# A minibinder against bacterial gluconokinase

Our target is a bacterial gluconokinase, and the chain shown may be one domain of it.

Target sequence: MAVQVVVMGVSGCGKSTLGRRLAQAFQTRFVEGDDLHSVDNVDRMRAGIPLQDEDRWPWLERIGEELACAGKQDSGVVVACSALKKSYRDLLRRTAGPGLRFIHLRGERAALKARMEARQDHYMPATLLDSQLATLEPTDGEDDVLALDFASPADRLQAKAAAFLRQSANSIITNASLPVPAGSARQ

Starting binder: SRFKREMRPLYEAAKEVAKEKGGDPKFVKMAELTRKYLKTGDYKDADKVFEYAKNHLEVFREVLREMKKRGDFEALEEFEKILYQLANLNN

Predicted structure:
Amino acid sequence: MAVQVVVMGVSGCGKSTLGRRLAQAFQTRFVEGDDLHSVDNVDRMRAGIPLQDEDRWPWLERIGEELACAGKQDSGVVVACSALKKSYRDLLRRTAGPGLRFIHLRGERAALKARMEARQDHYMPATLLDSQLATLEPTDGEDDVLALDFASPADRLQAKAAAFLRQSANSIITNASLPVPAGSARQ
Amino acid sequence: SRFKREMRPLYEAAKEVAKEKGGDPKFVKMAELTRKYLKTGDYKDADKVFEYAKNHLEVFREVLREMKKRGDFEALEEFEKILYQLANLNN
């Protein structure tokens, strides 16, 4: 089955881990979205020069084209990308086409911070987490998004995400897998 | 912790830049915050270093340039990742 999926959420929520598991389960490619930045964008970020959204549009279009190509070729792809703003998600939808799905790994600040602090070989500044949480626009009411609690066991996250993806855009989505209205989507 | 080992070269570089710039308060502040973390080992104090760095990316960049001059390449790699992340919050 050819999936076109973005695993989204703030840094440190486990996007790449779940993304690799899903790619293996569907026998398809996994793409780290950050790897699709232009050389100019990478150079700016390495120099500590913040990107503007104008710098991000070409990058997001490349991600969307990767997703679209995988759909046309019936090959599939799983992409890890934070996709924090609705405008970013809408660009991906326009570029990738109606088969695109999102998996939103979400959690409370305290739980996300605790997970980052438990990692033995990596430090992520709290200011980075706080800025990303402030930027994140809720996905409630977005019918192509499944929100999952990032703290759930990895096998459960994978099983729920896979079931959602197997149902595709034309399938009936159960209440356990539906995106729910704002303020009530906790899983 | 490994992160504490990496913060010592950052502290020494910030001190050196502050000295080279005649005690410039921006670099003195970065050195002070880093020293506090080295004394306490409390991640809240590390968070203050990088909150300051986020608001003064040019200061952080110059301290990293000094780390490169000093040959602190392993610690430098970790802080270059942090600089990258602070500059691009929406990746």
């Amino acid at each position: 089955m050819a999936v076109q999926v973005v695993v989204m959420g703030v840094s440190g929520c486990g996007k790449s881990t779940l993304g690799r598991r899903l790619a293996q389960a569907f026998q398809t490619r996994f793409v780290e979205g950050d790897d699709l930045h232009s050389v100019d964008n990478v150079d700016r970020m390495r120099a500590g020069i913040p990107l503007q959204d104008e710098d991000r549009w070409p990058w997001l279009e490349r991600i969307g084209e990767e997703l679209a190509c995988a759909g046309k070729q019936d090959s599939g792809v799983v992409v890890a990308c934070s996709a924090l703003k609705k405008s970013y998600r809408d660009l991906l939808r326009r570029t990738a086409g109606p088969g695109l799905r999102f998996i939103h790994l979400r959690g409370e600040r305290a739980a996300l911070k605790a997970r980052m602090e438990a990692r033995q070989d990596h430090y992520m500044p709290a200011t980075l987490l706080d800025s990303q949480l402030a930027t994140l626009e809720p996905t409630d009411g977005e019918d192509d998004v499944l929100a999952l609690d990032f703290a759930s066991p990895a096998d459960r996250l994978q099983a729920k995400a896979a079931a959602f993806l197997r149902q595709s855009a034309n399938s009936i989505i159960t209440n356990a897998s539906l995106p729910v209205p704002a303020g009530s989507a906790r899983q | 912790s490994r992160f504490k080992r990496e913060m010592r070269p950052l502290y020494e570089a910030a001190k050196e830049v502050a000295k080279e710039k005649g005690g410039d308060p921006k670099f003195v502040k970065m050195a002070e915050l880093t020293r506090k973390y080295l004394k306490t080992g409390d991640y809240k104090d590390a968070d203050k270093v990088f909150e300051y760095a986020k608001n003064h990316l040019e200061v952080f960049r110059e301290v990293l340039r000094e780390m490169k001059k000093r040959g602190d390449f392993e610690a430098l790699e970790e802080f270059e990742k942090i600089l990258y992340q602070l500059a691009n919050l929406n990746n």

The structures and the binding outcomes you will hear about are all computed estimates, and only experiments could confirm them.

## Round 1: Phe3Val/Tyr43Met

According to the structural model, Phe3Val/Tyr43Met leaves binding to the target roughly unaffected, so the starting design stays the running best. Binder Phe3, in helix 1, and binder Tyr43, in helix 3, both rest against target Tyr123, and Tyr43 also reaches target Glu117. Val3 and Met43 each keep the Tyr123 contact, while the one to Glu117 goes. Nearby, binder Ala46 lets go of Tyr123 and binder Asp47 loses two hydrogen bonds. Perhaps greasy side chains of several shapes can serve beside Tyr123, which would offset those losses.

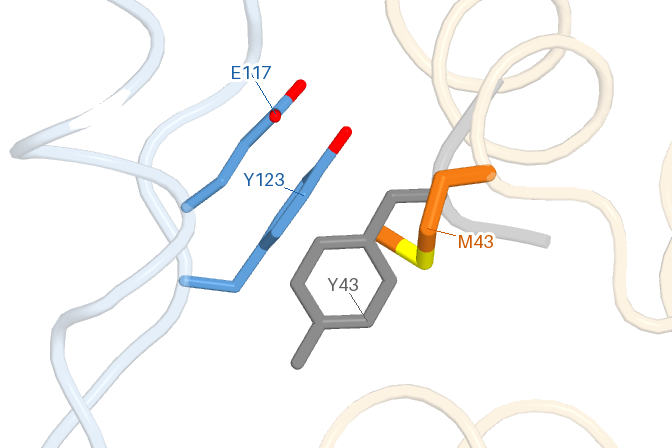
Close-up of the Tyr43Met mutation, old side chain gray and new one orange, with target Glu117 and Tyr123 in blue. The close-ups each come from a single predicted structure, whose polar contacts are dashed; the discussion ignores those that don't recur across predictions.

## Round 2: Phe50Asp/Leu89Arg

The Phe50Asp/Leu89Arg variant, modelled in complex with the target, is seemingly a much weaker binder, and the starting design is kept. In that design, helix 3 residue Phe50 lies against target Tyr123 and Pro125. Leu89, in the loop after helix 5, covers target Leu128 and Ser131, and its backbone hydrogen-bonds to target Gln132. The model can't place the variant reliably, so we have no new contacts to read. A likely reason is that both mutations put a charge where a greasy side chain had been sitting against the target. We can't say which one costs more.

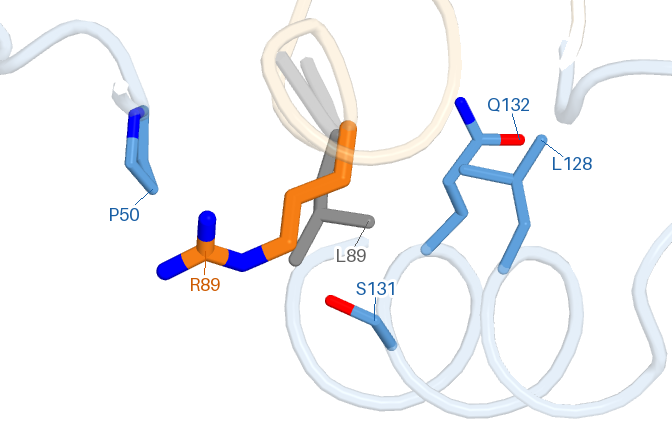
Close-up of the Leu89Arg mutation with target Pro50, Leu128, Ser131 and Gln132.

## Round 3: Glu78Asn/Ala87Pro

Against the target, the Glu78Asn/Ala87Pro variant is predicted to perform worse than the running best, which stays as it was. Both positions are in helix 5. Glu78 only grazes target His122 and Tyr123. Ala87 is more involved: it nestles against target Met45 and Gly48, and its backbone pairs with the backbone of target Leu51. The variant's pose is uncertain, so what replaces these contacts is unknown. Proline is a poor fit within a helix and can't offer a backbone N–H, so Ala87Pro is a plausible culprit, though the round doesn't isolate it.

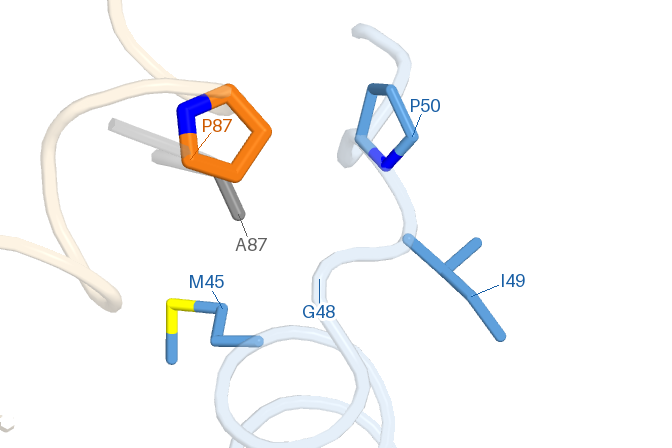
Close-up of the Ala87Pro mutation with target Met45, Gly48, Ile49 and Pro50.

## Round 4: Lys54Gln/Ala87Trp

Predicted affinity after Lys54Gln/Ala87Trp stands below that of the running best, so we go on from the same design. Lys54, in helix 3, lies along target Thr127. Ala87 we have just met, close to Met45 and Gly48 of the target. Once more the model gives no dependable placement. Size is the simplest inference: tryptophan is far bulkier than alanine, and alanine's spot is a close one. Lys54Gln, which removes a positive charge, may contribute too.

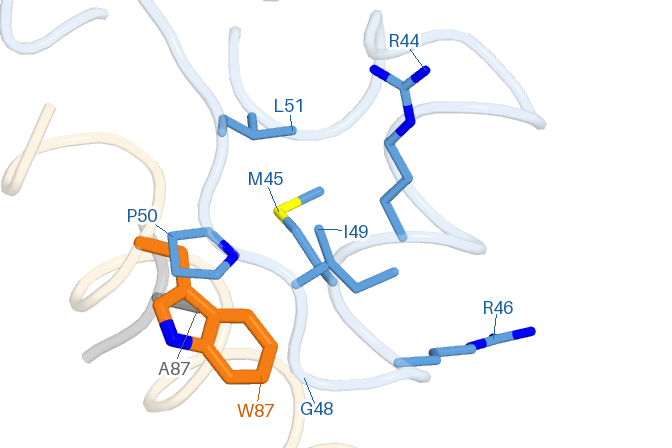
Close-up of the Ala87Trp mutation with target Arg44, Met45, Arg46, Gly48, Ile49, Pro50 and Leu51.

## Round 5: Leu83Glu/Asn88Thr

According to the structural model, Leu83Glu/Asn88Thr strongly decreases binding to the target, and the running best is unchanged. Before the change, helix 5 residue Leu83 sits on target Gly48, and Asn88, further along the same helix, touches target Met45. The new pose is too unsure to interpret. Leu83Glu swaps a greasy side chain for a charged one at a contact point, which probably hurts, but Asn88Thr changes at the same time and the blame can't be divided.

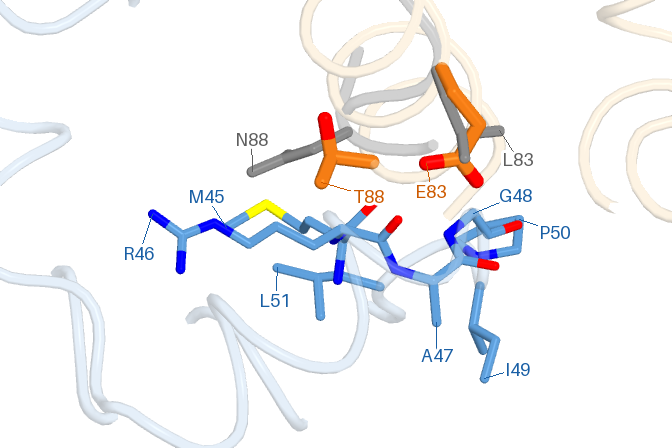
Close-up of the Asn88Thr and Leu83Glu mutations, the variant laid onto the earlier design's pose, with target Met45, Arg46, Ala47, Gly48, Ile49, Pro50 and Leu51.

## Round 6: Ala87Val/Asn88His

The Ala87Val/Asn88His variant, modelled in complex with the target, is seemingly a much weaker binder, so it is set aside. These are neighbours in helix 5, both touching target Met45, with Ala87 also against Gly48. Valine is only modestly larger than alanine, and histidine is larger than asparagine. With no trustworthy pose, the contacts explain nothing directly. The result would fit a tight space around these two residues, where even small additions are unwelcome.

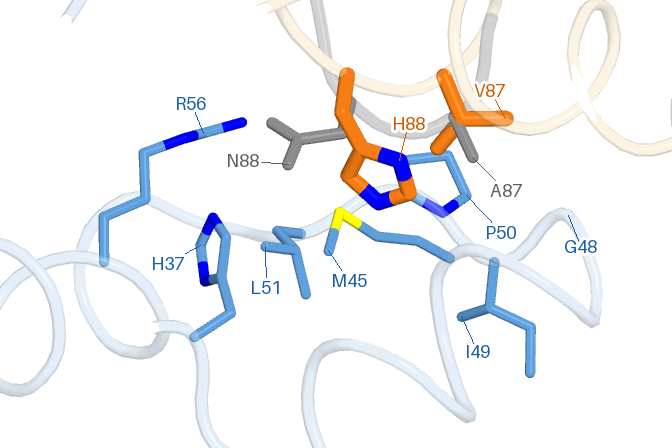
Close-up of the Asn88His and Ala87Val mutations, the variant laid onto the earlier design's pose, with target His37, Met45, Gly48, Ile49, Pro50, Leu51 and Arg56.

## Round 7: Tyr43Val/Asn88Tyr

Against the target, the Tyr43Val/Asn88Tyr variant is predicted to perform worse than the running best, and the starting design still leads. This time we can see the interface. Tyr88 gains plenty: it keeps Met45, adds target His37 and Trp59, and its backbone hydrogen-bonds to target Arg56. Val43, meanwhile, keeps Glu117 but loses Tyr123. Perhaps the shorter valine gives up more than the new tyrosine brings. Still, the contact count alone would have suggested a happier result.

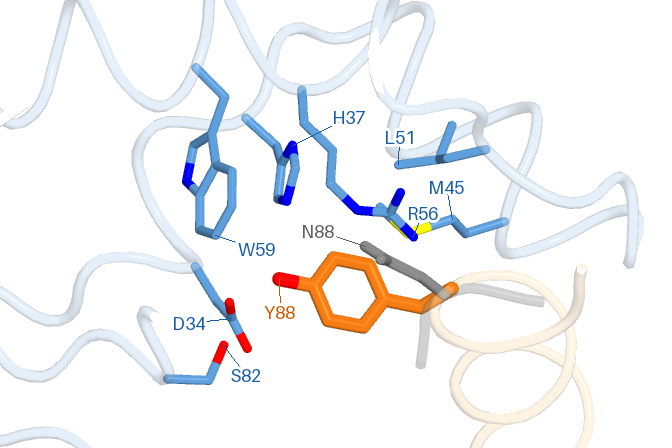
Close-up of the Asn88Tyr mutation with target Asp34, His37, Met45, Leu51, Arg56, Trp59 and Ser82.

## Round 8: Leu86Asn/Asn91Thr

Predicted affinity after Leu86Asn/Asn91Thr stands below that of the running best, which we keep. Leu86, in helix 5, has only a glancing contact with target Thr127. Asn91, the binder's last residue, does more: it lies by target Asp34 and His37, hydrogen-bonds to His37, and links its backbone to Ser82. The variant isn't placed with confidence. Threonine is shorter in reach than asparagine and lacks its amide, so the His37 link may be lost, but that remains a guess.

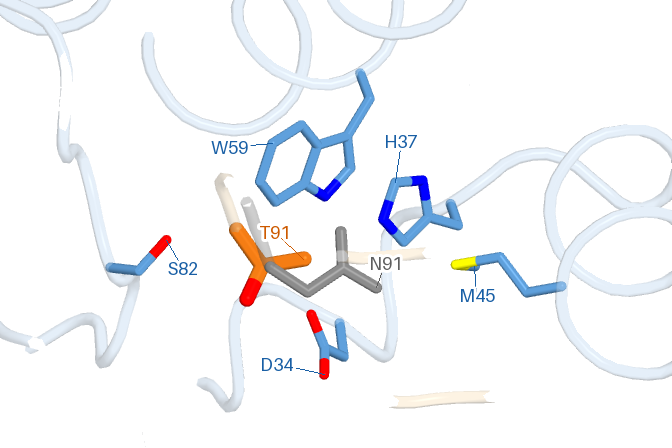
Close-up of the Asn91Thr mutation with target Asp34, His37, Met45, Trp59 and Ser82.

## Round 9: Phe3Tyr/Leu89Ala

According to the structural model, Phe3Tyr/Leu89Ala decreases binding to the target, so nothing is carried forward. Tyr3 looks good on paper: it still meets target Tyr123, adds His122, and its side chain hydrogen-bonds to the backbone of both. Ala89 keeps the backbone hydrogen bond to Gln132 but no longer covers Leu128 and Ser131. The likeliest cost is that lost greasy surface, since alanine is much smaller than leucine. Ala46 and Asp47 of the binder also each lose a link to Tyr123.

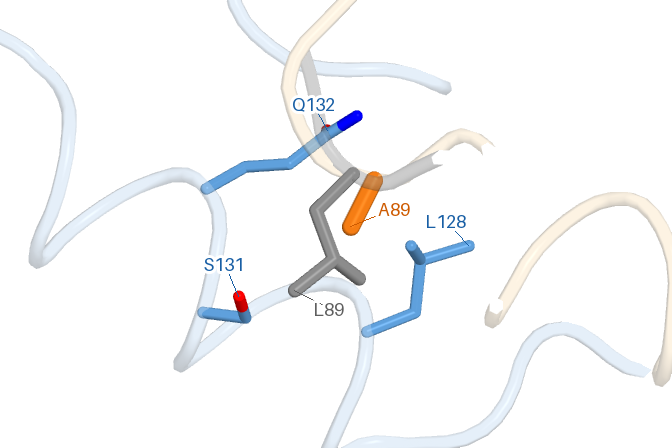
Close-up of the Leu89Ala mutation with target Leu128, Ser131 and Gln132.

## Round 10: Gln85Tyr/Asn90Gln

The Gln85Tyr/Asn90Gln variant, modelled in complex with the target, is seemingly a weaker binder, and the starting design remains the running best. Gln85, in helix 5, rests on target Leu128, and Tyr85 does the same. In the loop, Asn90 begins against target Arg56 and Tyr88, with a backbone hydrogen bond to Ser82. Gln90 gives all that up for target Thr135. The longer side chain may simply not fit the old site, though the tyrosine could share the blame.

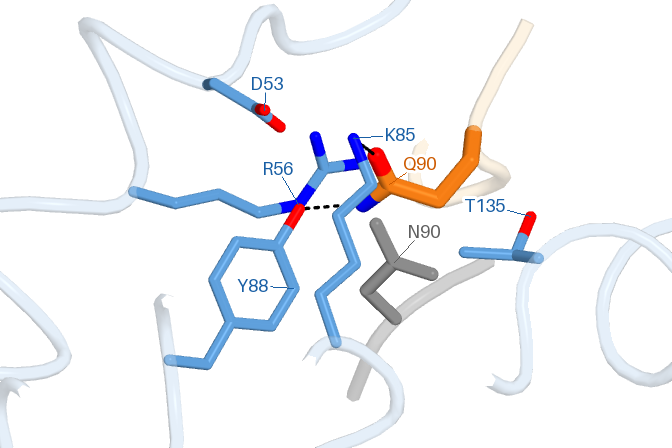
Close-up of the Asn90Gln mutation, the old binder laid onto the new pose, with target Asp53, Arg56, Lys85, Tyr88 and Thr135.

## Round 11: Tyr43Arg/Gln85Glu

Against the target, the Tyr43Arg/Gln85Glu variant is predicted to perform better than the running best, and it takes over that role. Arg43 keeps Tyr123 and Glu117, now with a salt bridge to Glu117, and its side chain hydrogen-bonds to the backbone of target Met124. Glu85 keeps Leu128 and gains a hydrogen bond to target His122. Binder Glu78 also picks up hydrogen bonds to His122 and to the backbone of Tyr123. Opposite charges meeting at Glu117 probably help, even with binder Asp47 now uncomfortably close to that same glutamate. The two mutations arrive together, so they share the credit.

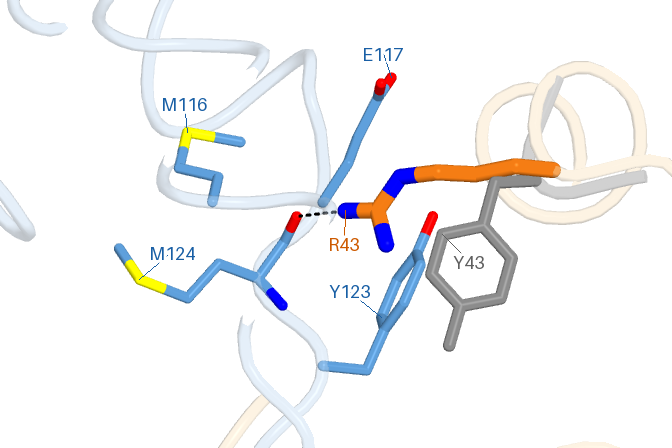
Close-up of the Tyr43Arg mutation with target Met116, Glu117, Tyr123 and Met124.

## Round 12: Arg43Phe/Leu83Tyr

Predicted affinity after Arg43Phe/Leu83Tyr stands below that of the running best, so Arg43 and Leu83 stay. Phe43 still touches Glu117 and Tyr123, but it can't form the salt bridge or the hydrogen bond to Met124. Tyr83 gains contacts with target Met45 and Arg46 and hydrogen bonds to the backbone of Met45 and Gly48. Those gains evidently don't make up the difference in the model. Losing the charge pair at Glu117 is a reasonable explanation. Glu78's hydrogen bonds vanish as well.

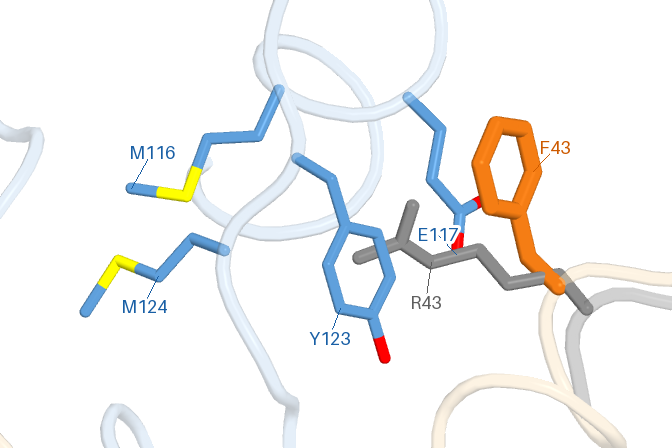
Close-up of the Arg43Phe mutation with target Met116, Glu117, Tyr123 and Met124.

## Round 13: Glu51Asp/Glu85Tyr

According to the structural model, Glu51Asp/Glu85Tyr decreases binding to the target, and the running best holds. In helix 3, Asp51 gains a hydrogen bond to target Thr127, which Glu51 merely brushed. Tyr85 keeps Leu128 but loses His122 altogether, and Glu78 drops its hydrogen bonds to His122 and Tyr123. The loss of polar partners around His122 probably outweighs the small gain at Thr127.

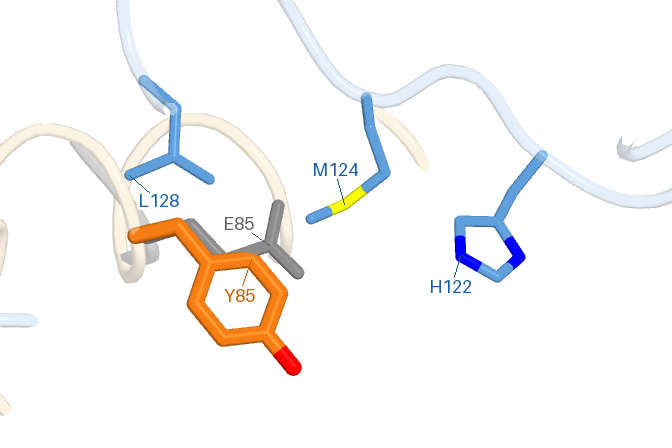
Close-up of the Glu85Tyr mutation with target His122, Met124 and Leu128.

## Round 14: Glu85Ile/Asn91Leu

The Glu85Ile/Asn91Leu variant, modelled in complex with the target, is seemingly a much weaker binder, so we leave it behind. In the running best, Glu85 hydrogen-bonds to target His122. Asn91 hydrogen-bonds to target His37 and Arg56, touches Trp59, and ties its backbone to Ser82. The variant's own pose can't be trusted. What we can say is that isoleucine and leucine have no polar side-chain groups, so neither could replace those side-chain hydrogen bonds.

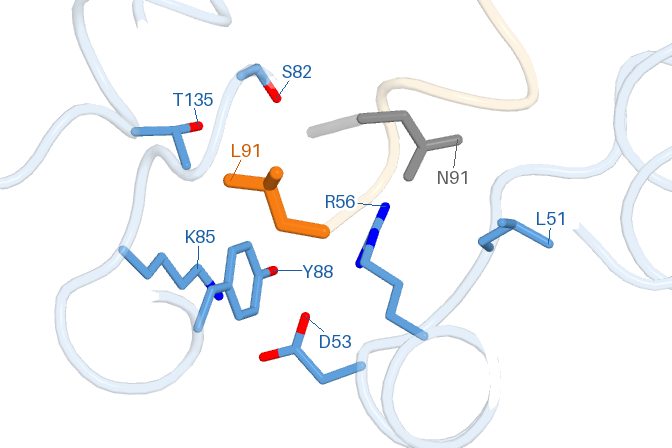
Close-up of the Asn91Leu mutation, the variant laid onto the earlier design's pose, with target Leu51, Asp53, Arg56, Ser82, Lys85, Tyr88 and Thr135.

## Round 15: Lys68Glu/Asp72Glu

Against the target, the Lys68Glu/Asp72Glu variant is predicted to perform better than the running best, and we carry both mutations forward. Lys68 is in helix 4 and Asp72 in the loop after it, and neither has a lasting contact with the target, before or after. The first reverses a charge, while the second keeps the charge on a slightly longer side chain. Elsewhere, the backbone of Leu89 switches its hydrogen bond from Gln132 to Arg56, and Asn91 loses contacts with His37 and Ser82. None of this accounts for the gain.

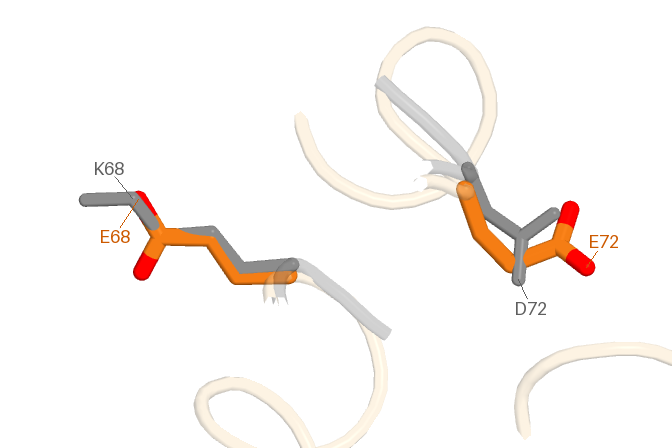
Close-up of the Lys68Glu and Asp72Glu mutations, with no target residue near enough to be drawn.

## Round 16: Tyr84Arg/Glu85Lys

Predicted affinity after Tyr84Arg/Glu85Lys stands far below that of the running best, which is retained. Helix 5 residue Tyr84 spreads over target Val42, Met45 and Arg46. Arg84 loses Val42 and brings its positive charge close to that of Arg46. Lys85 keeps Leu128 but loses His122, and Glu78's hydrogen bond to His122 goes too. Like charges repelling at Arg46 would plausibly hurt, alongside the lost polar contacts at His122.

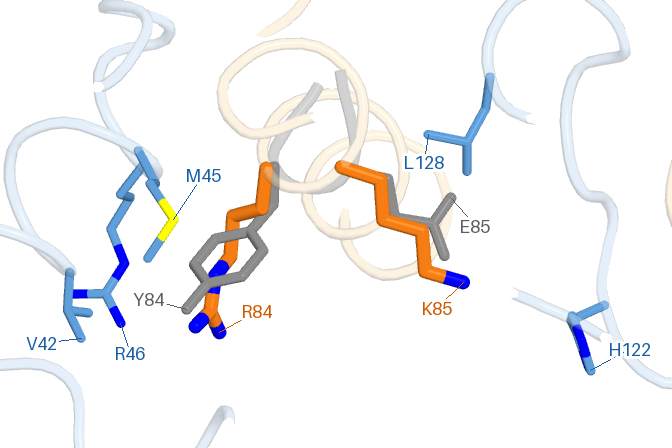
Close-up of the Tyr84Arg and Glu85Lys mutations with target Val42, Met45, Arg46, His122 and Leu128.

## Round 17: Glu6Leu/Asn91Gln

According to the structural model, Glu6Leu/Asn91Gln increases binding to the target, so this variant becomes the running best. Glu6, in helix 1, has no steady contact with the target, and neither does Leu6. By now Asn91 only skims target Leu51, and Gln91 just brushes Pro50 and Gln52. The chemistry changes sharply at position 6, from charged to greasy, but the contacts give us no reason for the improvement.

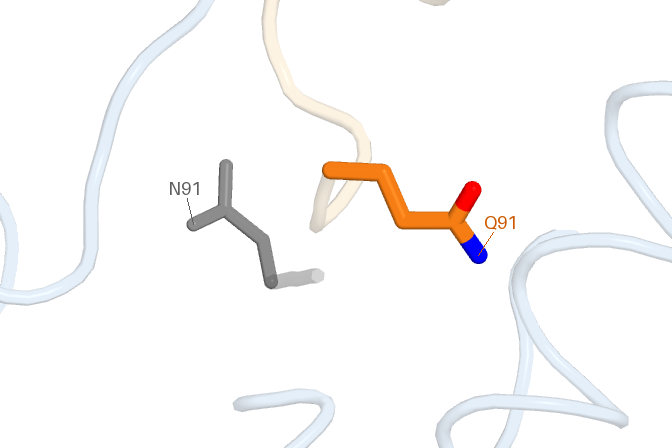
Close-up of the Asn91Gln mutation, the old binder laid onto the new pose, with no target residue near enough to be drawn.

## Round 18: Arg61Leu/Leu83Phe

The Arg61Leu/Leu83Phe variant, modelled in complex with the target, is seemingly a much weaker binder, and it is not adopted. Leu61, in helix 4, still meets target Ala47, as Arg61 did. Phe83 has only a faint touch on Met45 and Gly48, where Leu83 sat firmly on Gly48. Around it, Ala87 loses Gly48, Glu85 loses its contact with His122, and Glu78 loses a hydrogen bond to Tyr123. Leu89 does find His37. The larger ring of phenylalanine may disturb this close-fitting stretch.

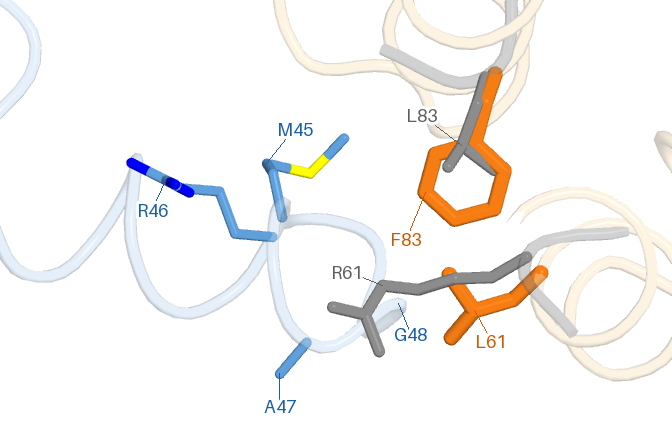
Close-up of the Arg61Leu and Leu83Phe mutations with target Met45, Arg46, Ala47 and Gly48.

## The best design

The overall best is the round 17 variant, which carries Glu6Leu, Tyr43Arg, Lys68Glu, Asp72Glu, Gln85Glu and Asn91Gln. It is predicted to bind far better than the starting design.

Final binder: SRFKRLMRPLYEAAKEVAKEKGGDPKFVKMAELTRKYLKTGDRKDADKVFEYAKNHLEVFREVLREMEKRGEFEALEEFEKILYELANLNQ

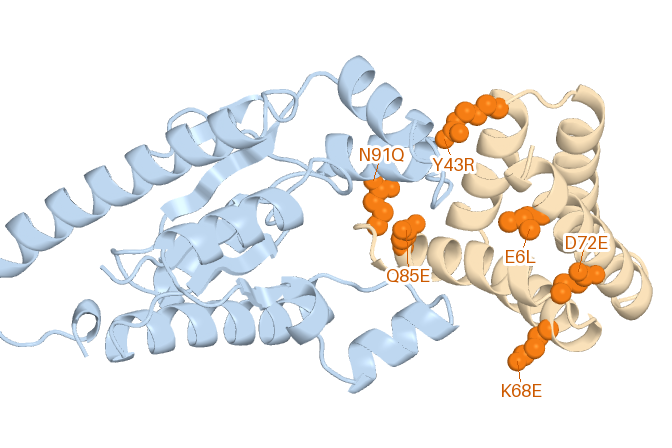
The whole final complex, target pale blue and binder pale orange, with the side chains that differ from the start shown as orange spheres.

## What this target wants from a binder

The predictions favor a helix 5 that fits closely against target Met45 and Gly48. Position 87 wants to stay alanine: proline, tryptophan and valine all come out worse, each with a partner mutation. Position 83 favors leucine over glutamate, tyrosine or phenylalanine, with the same caveat. Asparagine at 88 outlasts threonine, histidine and tyrosine, and Tyr84 is better not replaced by a positive charge near target Arg46.

Around target Glu117 and His122, the predictions favor charge and polarity. Arginine at 43 pairs with Glu117, and glutamate at 85 reaches His122. They were introduced together, but every round that replaces either one loses ground. Tyrosine, isoleucine and lysine all fail at 85, always in company.

Greasy contacts matter too. Phe50 covers Tyr123 and Pro125, and Leu89 covers Leu128 and Ser131, so avoid charge there, and avoid trimming Leu89. Position 3 seems more forgiving, since valine is tolerated beside Tyr43Met. At the chain's end, keep Asn90, and treat position 91 as open: threonine and leucine fare badly in their pairs, while glutamine is part of a gain.

Finally, mutations away from the interface, at 6, 68 and 72, travel with predicted gains that the contacts don't explain. Such positions are worth testing, without assuming we know why they help.